Substitutions in an antibody Fv directed at a thioredoxin domain-containing protein

The target is a thioredoxin domain-containing protein from Chytriomycetaceae, possibly a single domain of it: MKVQRIADPSEFEATLASTLSAAAGRVFVVVFGTEEAATGESWCPDCVTSDPLIRKAVLTVKDSVLVEVPAGDRATYRDPKNFYRNHEQLKVTAVPTLYEFGKDGKVVKKLVESEITSASLAAFVQ

The starting Fv, with heavy (HC) and light (LC) chains each numbered sequentially, is: VH: QVQLQQPGAELVKPGASVKVSCKASGYDFLKGDVYWVKQRPGQGLEWIGRIFPYKGTTNYNQKFKGKATLTVDKSSSTAYMQLSSLTSEDSAVYYCAILYQHGGEDYMYWGQGTSVTVSS VL: DIVMTQSQKFMSTSVGDRVSVTCKASQNIGIVLAWYQQKPGQSPKALIYSASTRASGVPDRFTGSGSGTDFTLTISNVQSEDLAEYFCQQYLSISLTFGAGTKLELK

In silico complex, binder last:
């Protein structure tokens, strides 16, 4: 599993396109609440609890890429103008959200927030 | 439904300690931050501290460091706040509250409050 | 800490009136603000989340507005059961802070 982080929304499209072009295997994207300096953890409890489950599942996929996308602190994420909430493919409604992207740059499937469980992740990575 | 159950009242002597419980139900206890909030009669609300049940990590208002200790019991979905070295200044209503994310929004749910009275 | 200021401690009103309670944050908090109603002997009751989203079961006469540093709770067509204390709260940071409250009283 290769891990790529896209922390700057202005670089998201170019970096994702480059990642899709270079990937030998499947590409997964997780959008989550950004880590807080005070705790070193996402402000989003669901993001903290889901993170090890997501990594474990994607690690089982040969030549996988996991793209980590911090969506901002709570104020940035809750802003209706948030880049990821308004992104044509992502259209984020909750964090965390796990996507699989096809080589055509389109979302193949996703799991949103509470849909992310060990069982749903096992099915997602098949 | 999210519910936070607290004892109604605690009567304690100066210099003693008290441990206030907050029994949670109706949500995944590990996924909600638990806050403790103090309200003196006729006064505003003041946060005491936060505990994240999944990791047991805590953050305290500096004013309450050394006064309050926050713990959780994951198996019973119960949060605890212990107040030590009680004085009359500690007489107040104490709320547990959770900040819980669902449906893409953040919600704060409140317990009914525990009235702590410090009296000799 | 982010200071939340409610400049009005008391507001007088009559049933049927329209009132506005204001709240200022000491820094930009975006829309990460809630409004609460509290009656004597009761726990706080959530009215508004995310500056303008009504909590479940809250009547339409309660509306929230604003973003950044300036926020308003508006109560249209005030009812007798709306006579309570109202306070704002930011939940951007772990260090939760609350406005001092605005008590709505009968004229």
């Amino acid at each position: 599993m290769k891990v790529q982080r896209i922390a700057d929304p202005s670089e998201f499209e170019a970096t994702l396109a480059s990642t899709l072009s270079a990937a030998a295997g499947r590409v997964f994207v997780v959008v989550f609440g950004t880590e807080e300096a005070a705790t070193g953890e996402s402000w989003c409890p669901d993001c903290v609890t889901s993170d090890p489950l997501i990594r474990k599942a994607v690690l089982t996929v040969k030549d996988s890429v996991l793209v980590e996308v911090p969506a901002g602190d709570r104020a940035t994420y809750r802003d209706p103008k948030n880049f990821y909430r308004n992104h044509e493919q992502l259209k984020v409604t909750a964090v965390p959200t796990l996507y699989e992207f096809g080589k055509d740059g389109k979302v193949v499937k996703k799991l949103v927030e509470s849909e992310i469980t060990s069982a749903s992740l096992a099915a997602f990575v098949q | 439904q999210v519910q936070l159950q607290q004892p109604g009242a605690e009567l304690v002597k100066p210099g003693a300690s008290v441990k206030v419980s907050c029994k949670a139900s109706g949500y995944d206890f590990l996924k909600g931050d638990v806050y403790w909030v103090k309200q003196r009669p006729g006064q505003g609300l003041e946060w005491i501290g936060r505990i994240f049940p999944y990791k047991g990590t805590t953050n305290y208002n500096q004013k309450f460091k050394g006064k309050a200790t926050l713990t959780v019991d994951k198996s019973s979905s119960t949060a605890y706040m212990q107040l030590s070295s009680l004085t009359s200044e500690d007489s107040a209503v104490y709320y547990c509250a959770i900040l819980y994310q669902h449906g893409g929004e953040d919600y704060m749910y409140w317990g009914q409050g525990t009235s702590v009275t410090v009296s000799s | 800490d982010i200071v939340m200021t409610q400049s009005q401690k008391f507001m007088s009103t009559s049933v049927g009136d329209r009132v506005s309670v204001t709240c200022k944050a000491s820094q930009n908090i975006g829309i990460v603000l809630a409004w609460y109603q509290q009656k004597p002997g009761q726990s706080p009751k959530a009215l508004i989340y995310s500056a303008s989203t009504r909590a479940s079961g809250v009547p339409d006469r309660f509306t929230g507005s604003g973003s950044g540093t300036d926020f308003t709770l508006t109560i249209s067509n005030v009812q007798s059961e709306d006579l309570a204390e109202y306070f704002c709260q930011q939940y951007l940071s772990i260090s939760l802070t609350f406005g001092a409250g605005t008590k709505l009283e009968l004229k």

All structures and binding effects described here come from a prediction model, and none was measured in the laboratory.

What happens with HC G104->T, when this CDR-H3 glycine hydrogen bonds through its backbone to target R78? Predicted binding is essentially unchanged, and the starting design remains the baseline. Threonine finds no lasting partner, and HC D106 trades its salt bridge with target R74 for closer contact with R78. LC L92 gains a backbone hydrogen bond to R74, so the gains and losses may roughly cancel.

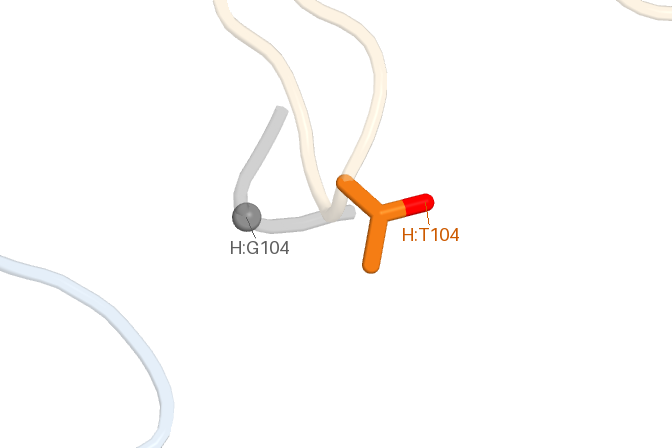
HC G104->T is shown with the old binder overlaid on the new pose and no target residue near enough to draw; close-ups have the old side chain gray, the new one orange and target residues blue. Dashes in these pictures mark polar contacts in a single prediction; some don't hold up in repeat predictions, and the text doesn't count them.

How does HC G104->D fare in place of that same glycine and its bond to target R78? Computed binding goes up, and this design becomes the baseline. Aspartate forms a salt bridge with target R85, while HC Q101 comes to rest against target W43 and HC D106 against R78. A negative charge probably suits this arginine-rich patch.

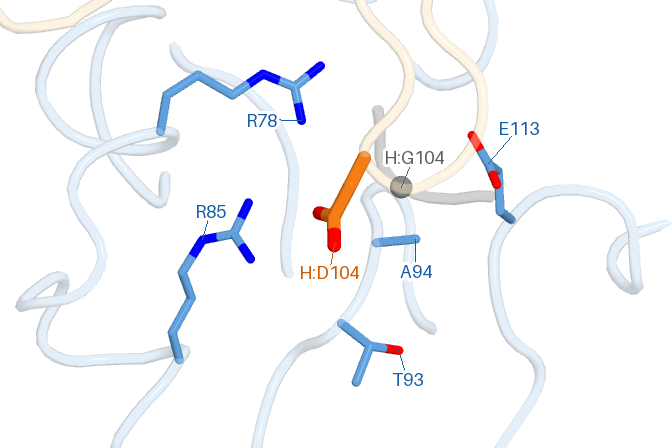
HC G104->D is shown with target R78, R85, T93, A94 and E113.

What does HC Y54->H do in CDR-H2, where the tyrosine lies against target T49? The modelled interaction gets weaker. Histidine still touches T49, so the contacts do not explain the drop, though a smaller, more polar ring may cover this helix less well.

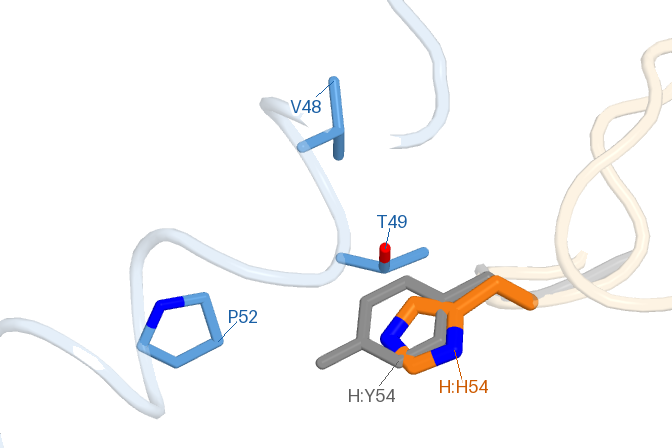
HC Y54->H is shown with target V48, T49 and P52.

What follows from HC D106->I, given that this CDR-H3 aspartate leans on target R78 and forms a salt bridge with it? The design is predicted to bind far worse. The pose shifts, placing isoleucine by target A119 and A122, and HC K31 and HC K55 lose their contacts with target T49 and E41. The lost charge pair probably helped hold the Fv in position.

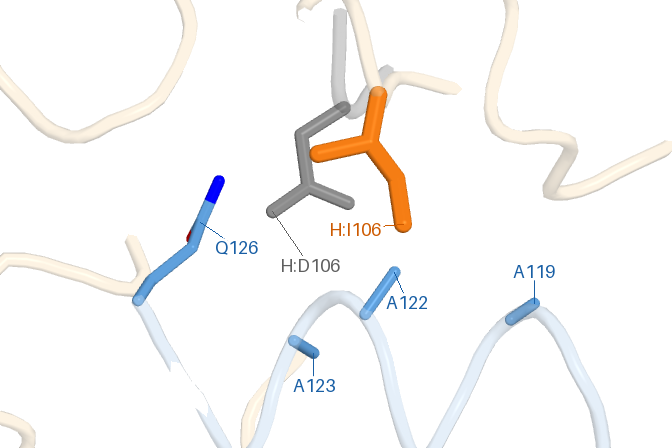
HC D106->I is shown with the old binder overlaid on the new pose, beside target A119, A122, A123 and Q126.

How does HC Q101->D/LC Y91->W turn out, when the CDR-H3 glutamine touches target W43 and the CDR-L3 tyrosine lies against target R74, bonding to it through its backbone? Predicted binding is greatly reduced. The aspartate sits near the like charges of target D46 and E113, and the tryptophan only grazes R74. Repulsion and the lost hold on R74 are both plausible causes, and this trial cannot separate them.

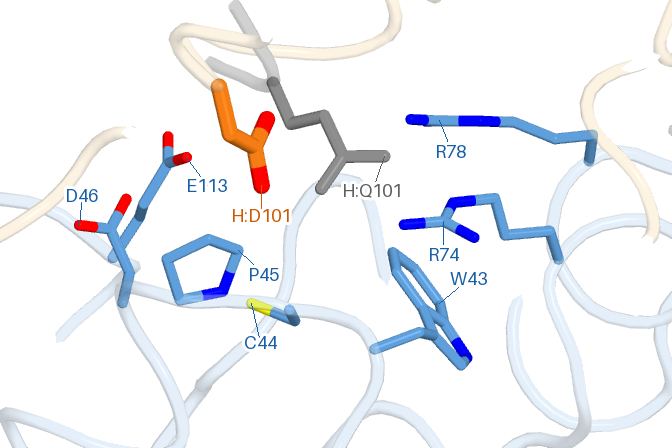
HC Q101->D is shown with target W43, C44, P45, D46, R74, R78 and E113.

What about HC D33->L in CDR-H1, where the aspartate only brushes target P45? The modelled interaction gets stronger, and the leucine joins the baseline. It settles against P45, whose nonpolar ring is probably better matched by hydrocarbon than by a carboxylate. HC R50 and LC I94 also engage target E36, although HC Q101 leaves target W43 and LC Y91 loses its backbone bond to R74.

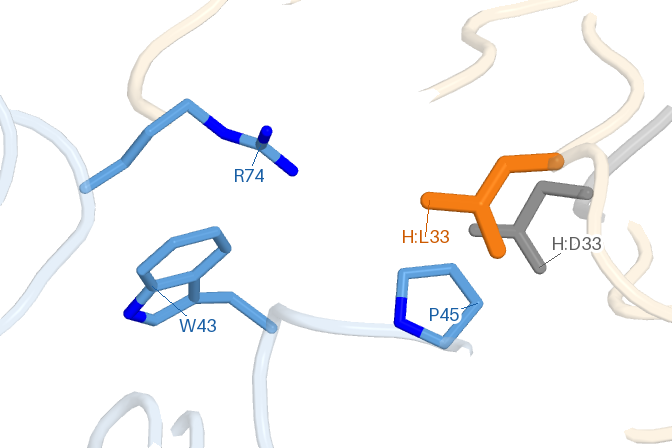
HC D33->L is shown with target W43, P45 and R74.

What is the effect of HC D106->Y, now that the aspartate touches target R74 and forms salt bridges with both R74 and R78? Computed binding goes down sharply. Tyrosine rests against target W43, and the links from HC K31 to target D46 and HC G103 to target E113 disappear. HC E105 picks up a salt bridge with R78, but this apparently cannot replace an acid placed to reach both arginines.

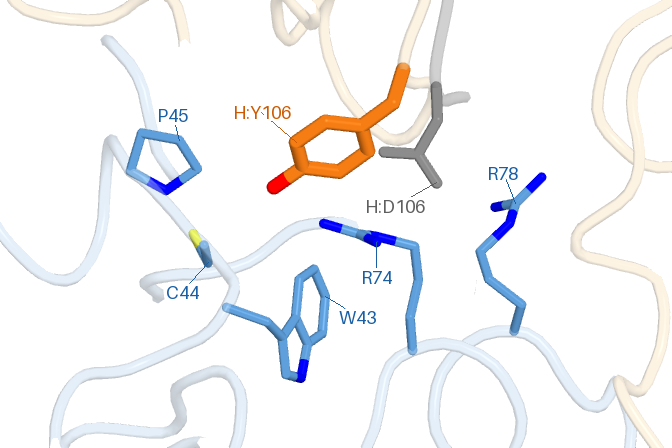
HC D106->Y is shown with target W43, C44, P45, R74 and R78.

Where does HC D104->G/LC L92->T lead, when the aspartate pairs with target R78 and R85, also bonding to R78 through its backbone, and the CDR-L3 leucine covers target R74 and A75? Predicted binding is improved, and both substitutions enter the baseline. The restored glycine makes backbone hydrogen bonds to target R78 and E113, while threonine has only faint contact with R74 and A75. LC V32 gains contact with R78, LC Y91 regains its bond to R74, and LC S93 bonds to target E36. The loops may seat better with smaller residues, but neither substitution can be credited alone.

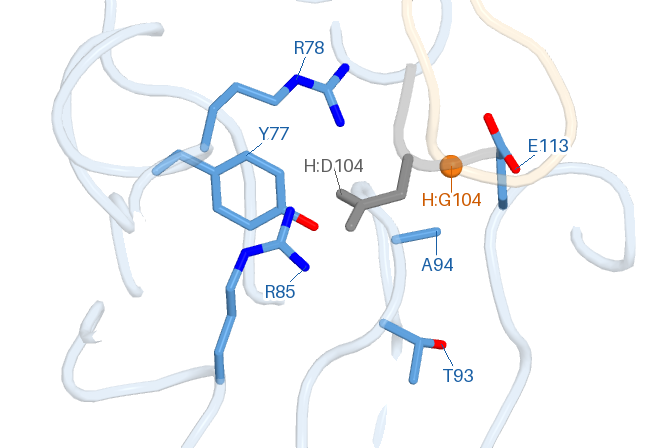
HC D104->G is shown with target Y77, R78, R85, T93, A94 and E113.

What comes of HC L30->I/HC G104->R, with the CDR-H1 leucine just skimming target T49 and the glycine backbone bonded to target R78 and E113? This design is predicted to bind worse. Neither new residue keeps a stable contact, and HC Q101 loses its hydrogen bonds to target E113 and the V95 backbone. The disruption centres on CDR-H3, which suggests the arginine without isolating it.

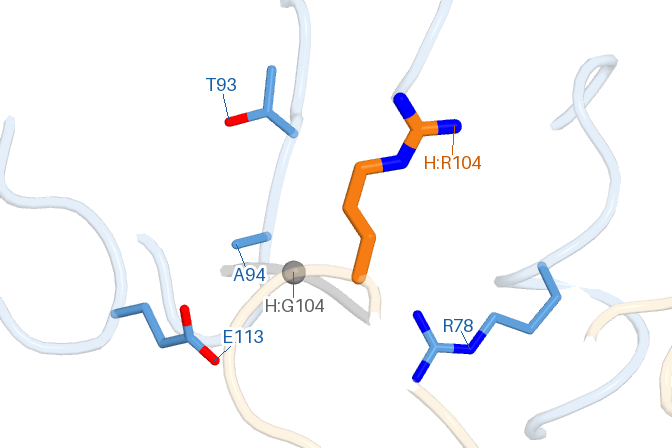
HC G104->R is shown with target R78, T93, A94 and E113.

How does HC G104->R behave alone, replacing the same glycine bonded to target R78 and E113? Computed binding again goes down. Arginine finds no stable partner and HC Q101 loses the same bonds, so this substitution is sufficient for a loss. Since threonine was tolerated and aspartate helped on an earlier baseline, the likely problem is a long, positive side chain near the target's arginines.

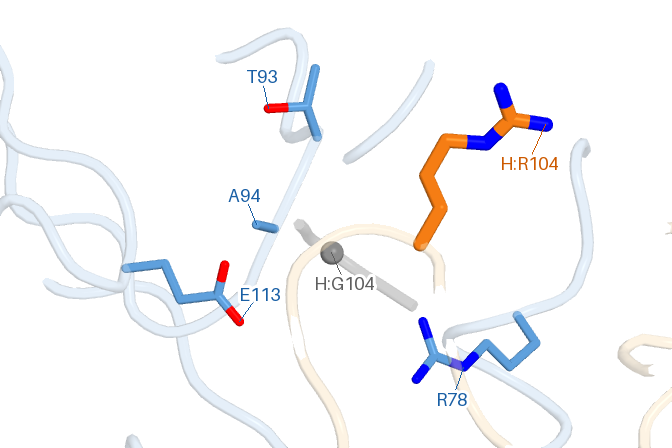
HC G104->R, made alone, is shown with target R78, T93, A94 and E113.

What does HC G103->D do, where the CDR-H3 glycine lightly touches target E113? Predicted binding is about the same, and the baseline stays. Aspartate also makes only glancing contact with E113, perhaps too little for the like charges to matter.

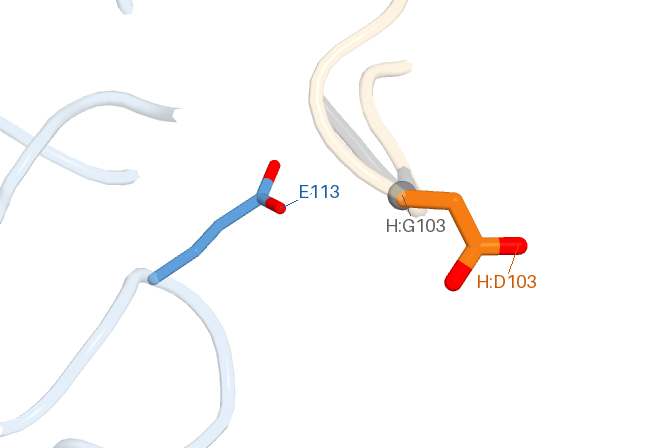
HC G103->D is shown with target E113.

What results from HC Y54->S, with the tyrosine now lying across target V48 and T49? Predicted binding is reduced. Serine hardly reaches either residue, and the bonds from HC G104 to target E113 and LC S93 to target E36 are lost. Together with the histidine trial, this suggests that the helix surface favors a large aromatic ring.

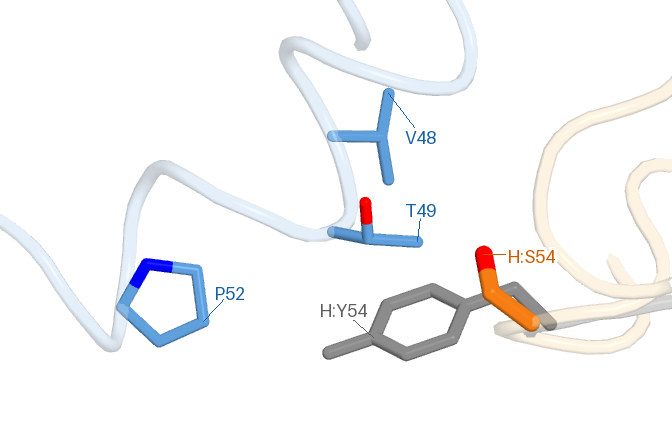
HC Y54->S is shown with target V48, T49 and P52.

How does LC T92->S compare, given the threonine's faint contact with target R74 and A75? The modelled interaction holds about steady, and threonine is kept. Serine touches the same residues just as lightly, so the methyl group seems to add little. LC S93 loses its bond to target E36 at no evident cost.

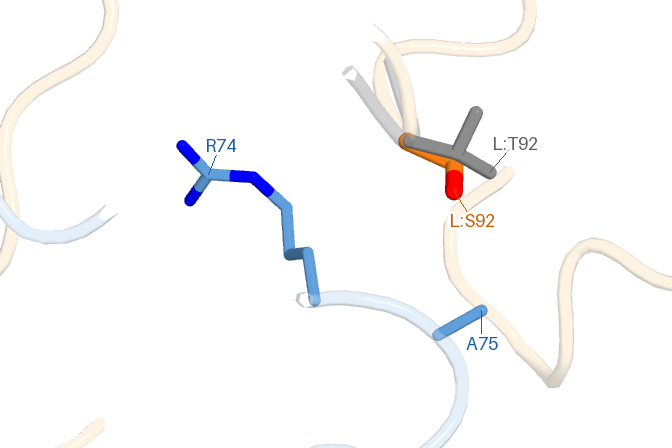
LC T92->S is shown with target R74 and A75.

What happens with HC D106->W, in place of the aspartate that forms salt bridges with target R74 and R78? The modelled interaction gets much weaker. Tryptophan contacts target W43, P45 and R74, while HC E105 and LC S50 take up R78 and HC G104 loses its bond to target E113. As with isoleucine and tyrosine, added nonpolar surface seems a poor exchange for a well-placed negative charge.

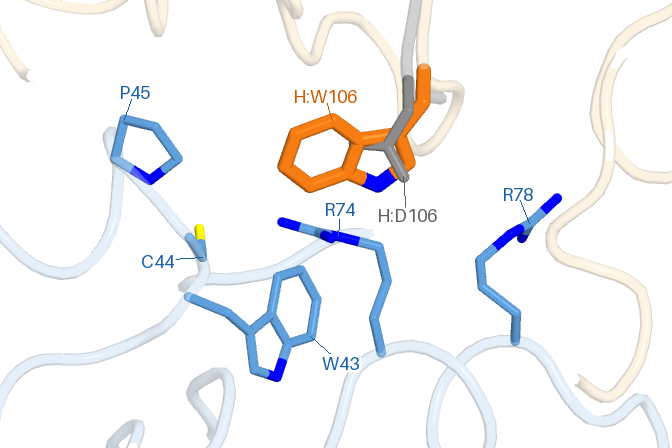
HC D106->W is shown with target W43, C44, P45, R74 and R78.

What is the outcome of LC V32->A in CDR-L1, where the valine nestles against target R74, A75 and R78? Computed binding goes down. Alanine keeps no lasting contact, probably because it is too short to reach A75 and the hydrocarbon stems of the arginines.

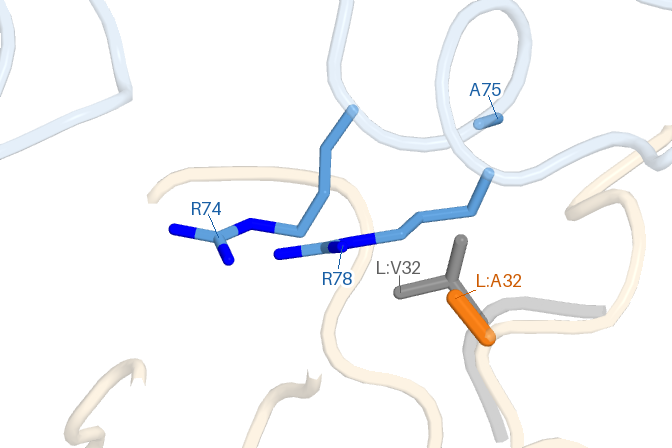
LC V32->A is shown with target R74, A75 and R78.

What does LC T92->Q bring where the threonine only grazes target R74 and A75? Predicted binding is effectively unchanged, so the baseline stands. Glutamine rests on A75 and hydrogen bonds to its backbone and to target D73. However, the bonds from HC Q101 to target E113 and LC S93 to target E36 are lost, which may offset the gain.

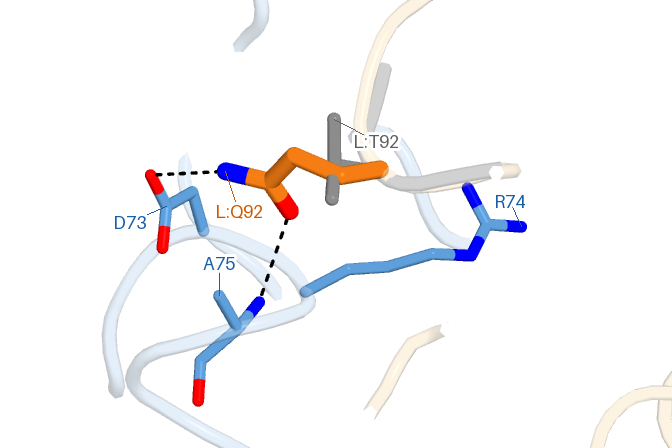
LC T92->Q is shown with target D73, R74 and A75.

The best design overall carries HC D33->L/LC L92->T, with HC 104 back to glycine. It is predicted to bind far better than the start, with a confidently modelled interface: VH: QVQLQQPGAELVKPGASVKVSCKASGYDFLKGLVYWVKQRPGQGLEWIGRIFPYKGTTNYNQKFKGKATLTVDKSSSTAYMQLSSLTSEDSAVYYCAILYQHGGEDYMYWGQGTSVTVSS VL: DIVMTQSQKFMSTSVGDRVSVTCKASQNIGIVLAWYQQKPGQSPKALIYSASTRASGVPDRFTGSGSGTDFTLTISNVQSEDLAEYFCQQYTSISLTFGAGTKLELK

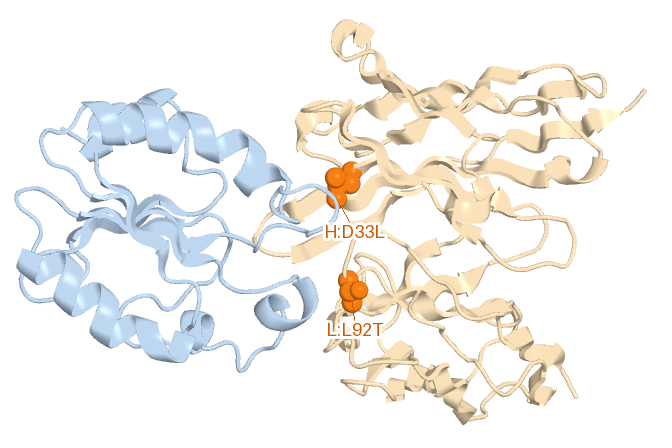
The whole final complex is shown with the target pale blue, the binder pale orange and the side chains that differ from the start as orange spheres.

For this target, the predictions most clearly favor an acid at HC 106 to pair with target R74 and R78, with LC V32 and LC Y91 fitted against the same helix. On the target helix bearing P45, V48 and T49, they favor nonpolar cover from leucine at HC 33 and tyrosine at HC 54. The final model adds HC F52 there, and salt bridges from HC K31, R50 and K55 to target D46, E36 and E41, though these residues were never varied.

In CDR-H3, the best design uses HC Q101 and the HC G104 backbone to hydrogen bond with target R78 and E113. Aspartate also suited HC 104 on an earlier baseline and is tolerated at HC 103, while LC 92 accepts threonine, serine or glutamine about equally. The predictions argue against hydrophobic or aromatic residues at HC 106, arginine at HC 104, smaller side chains at HC 54 or LC 32, and the combination of aspartate at HC 101 with tryptophan at LC 91.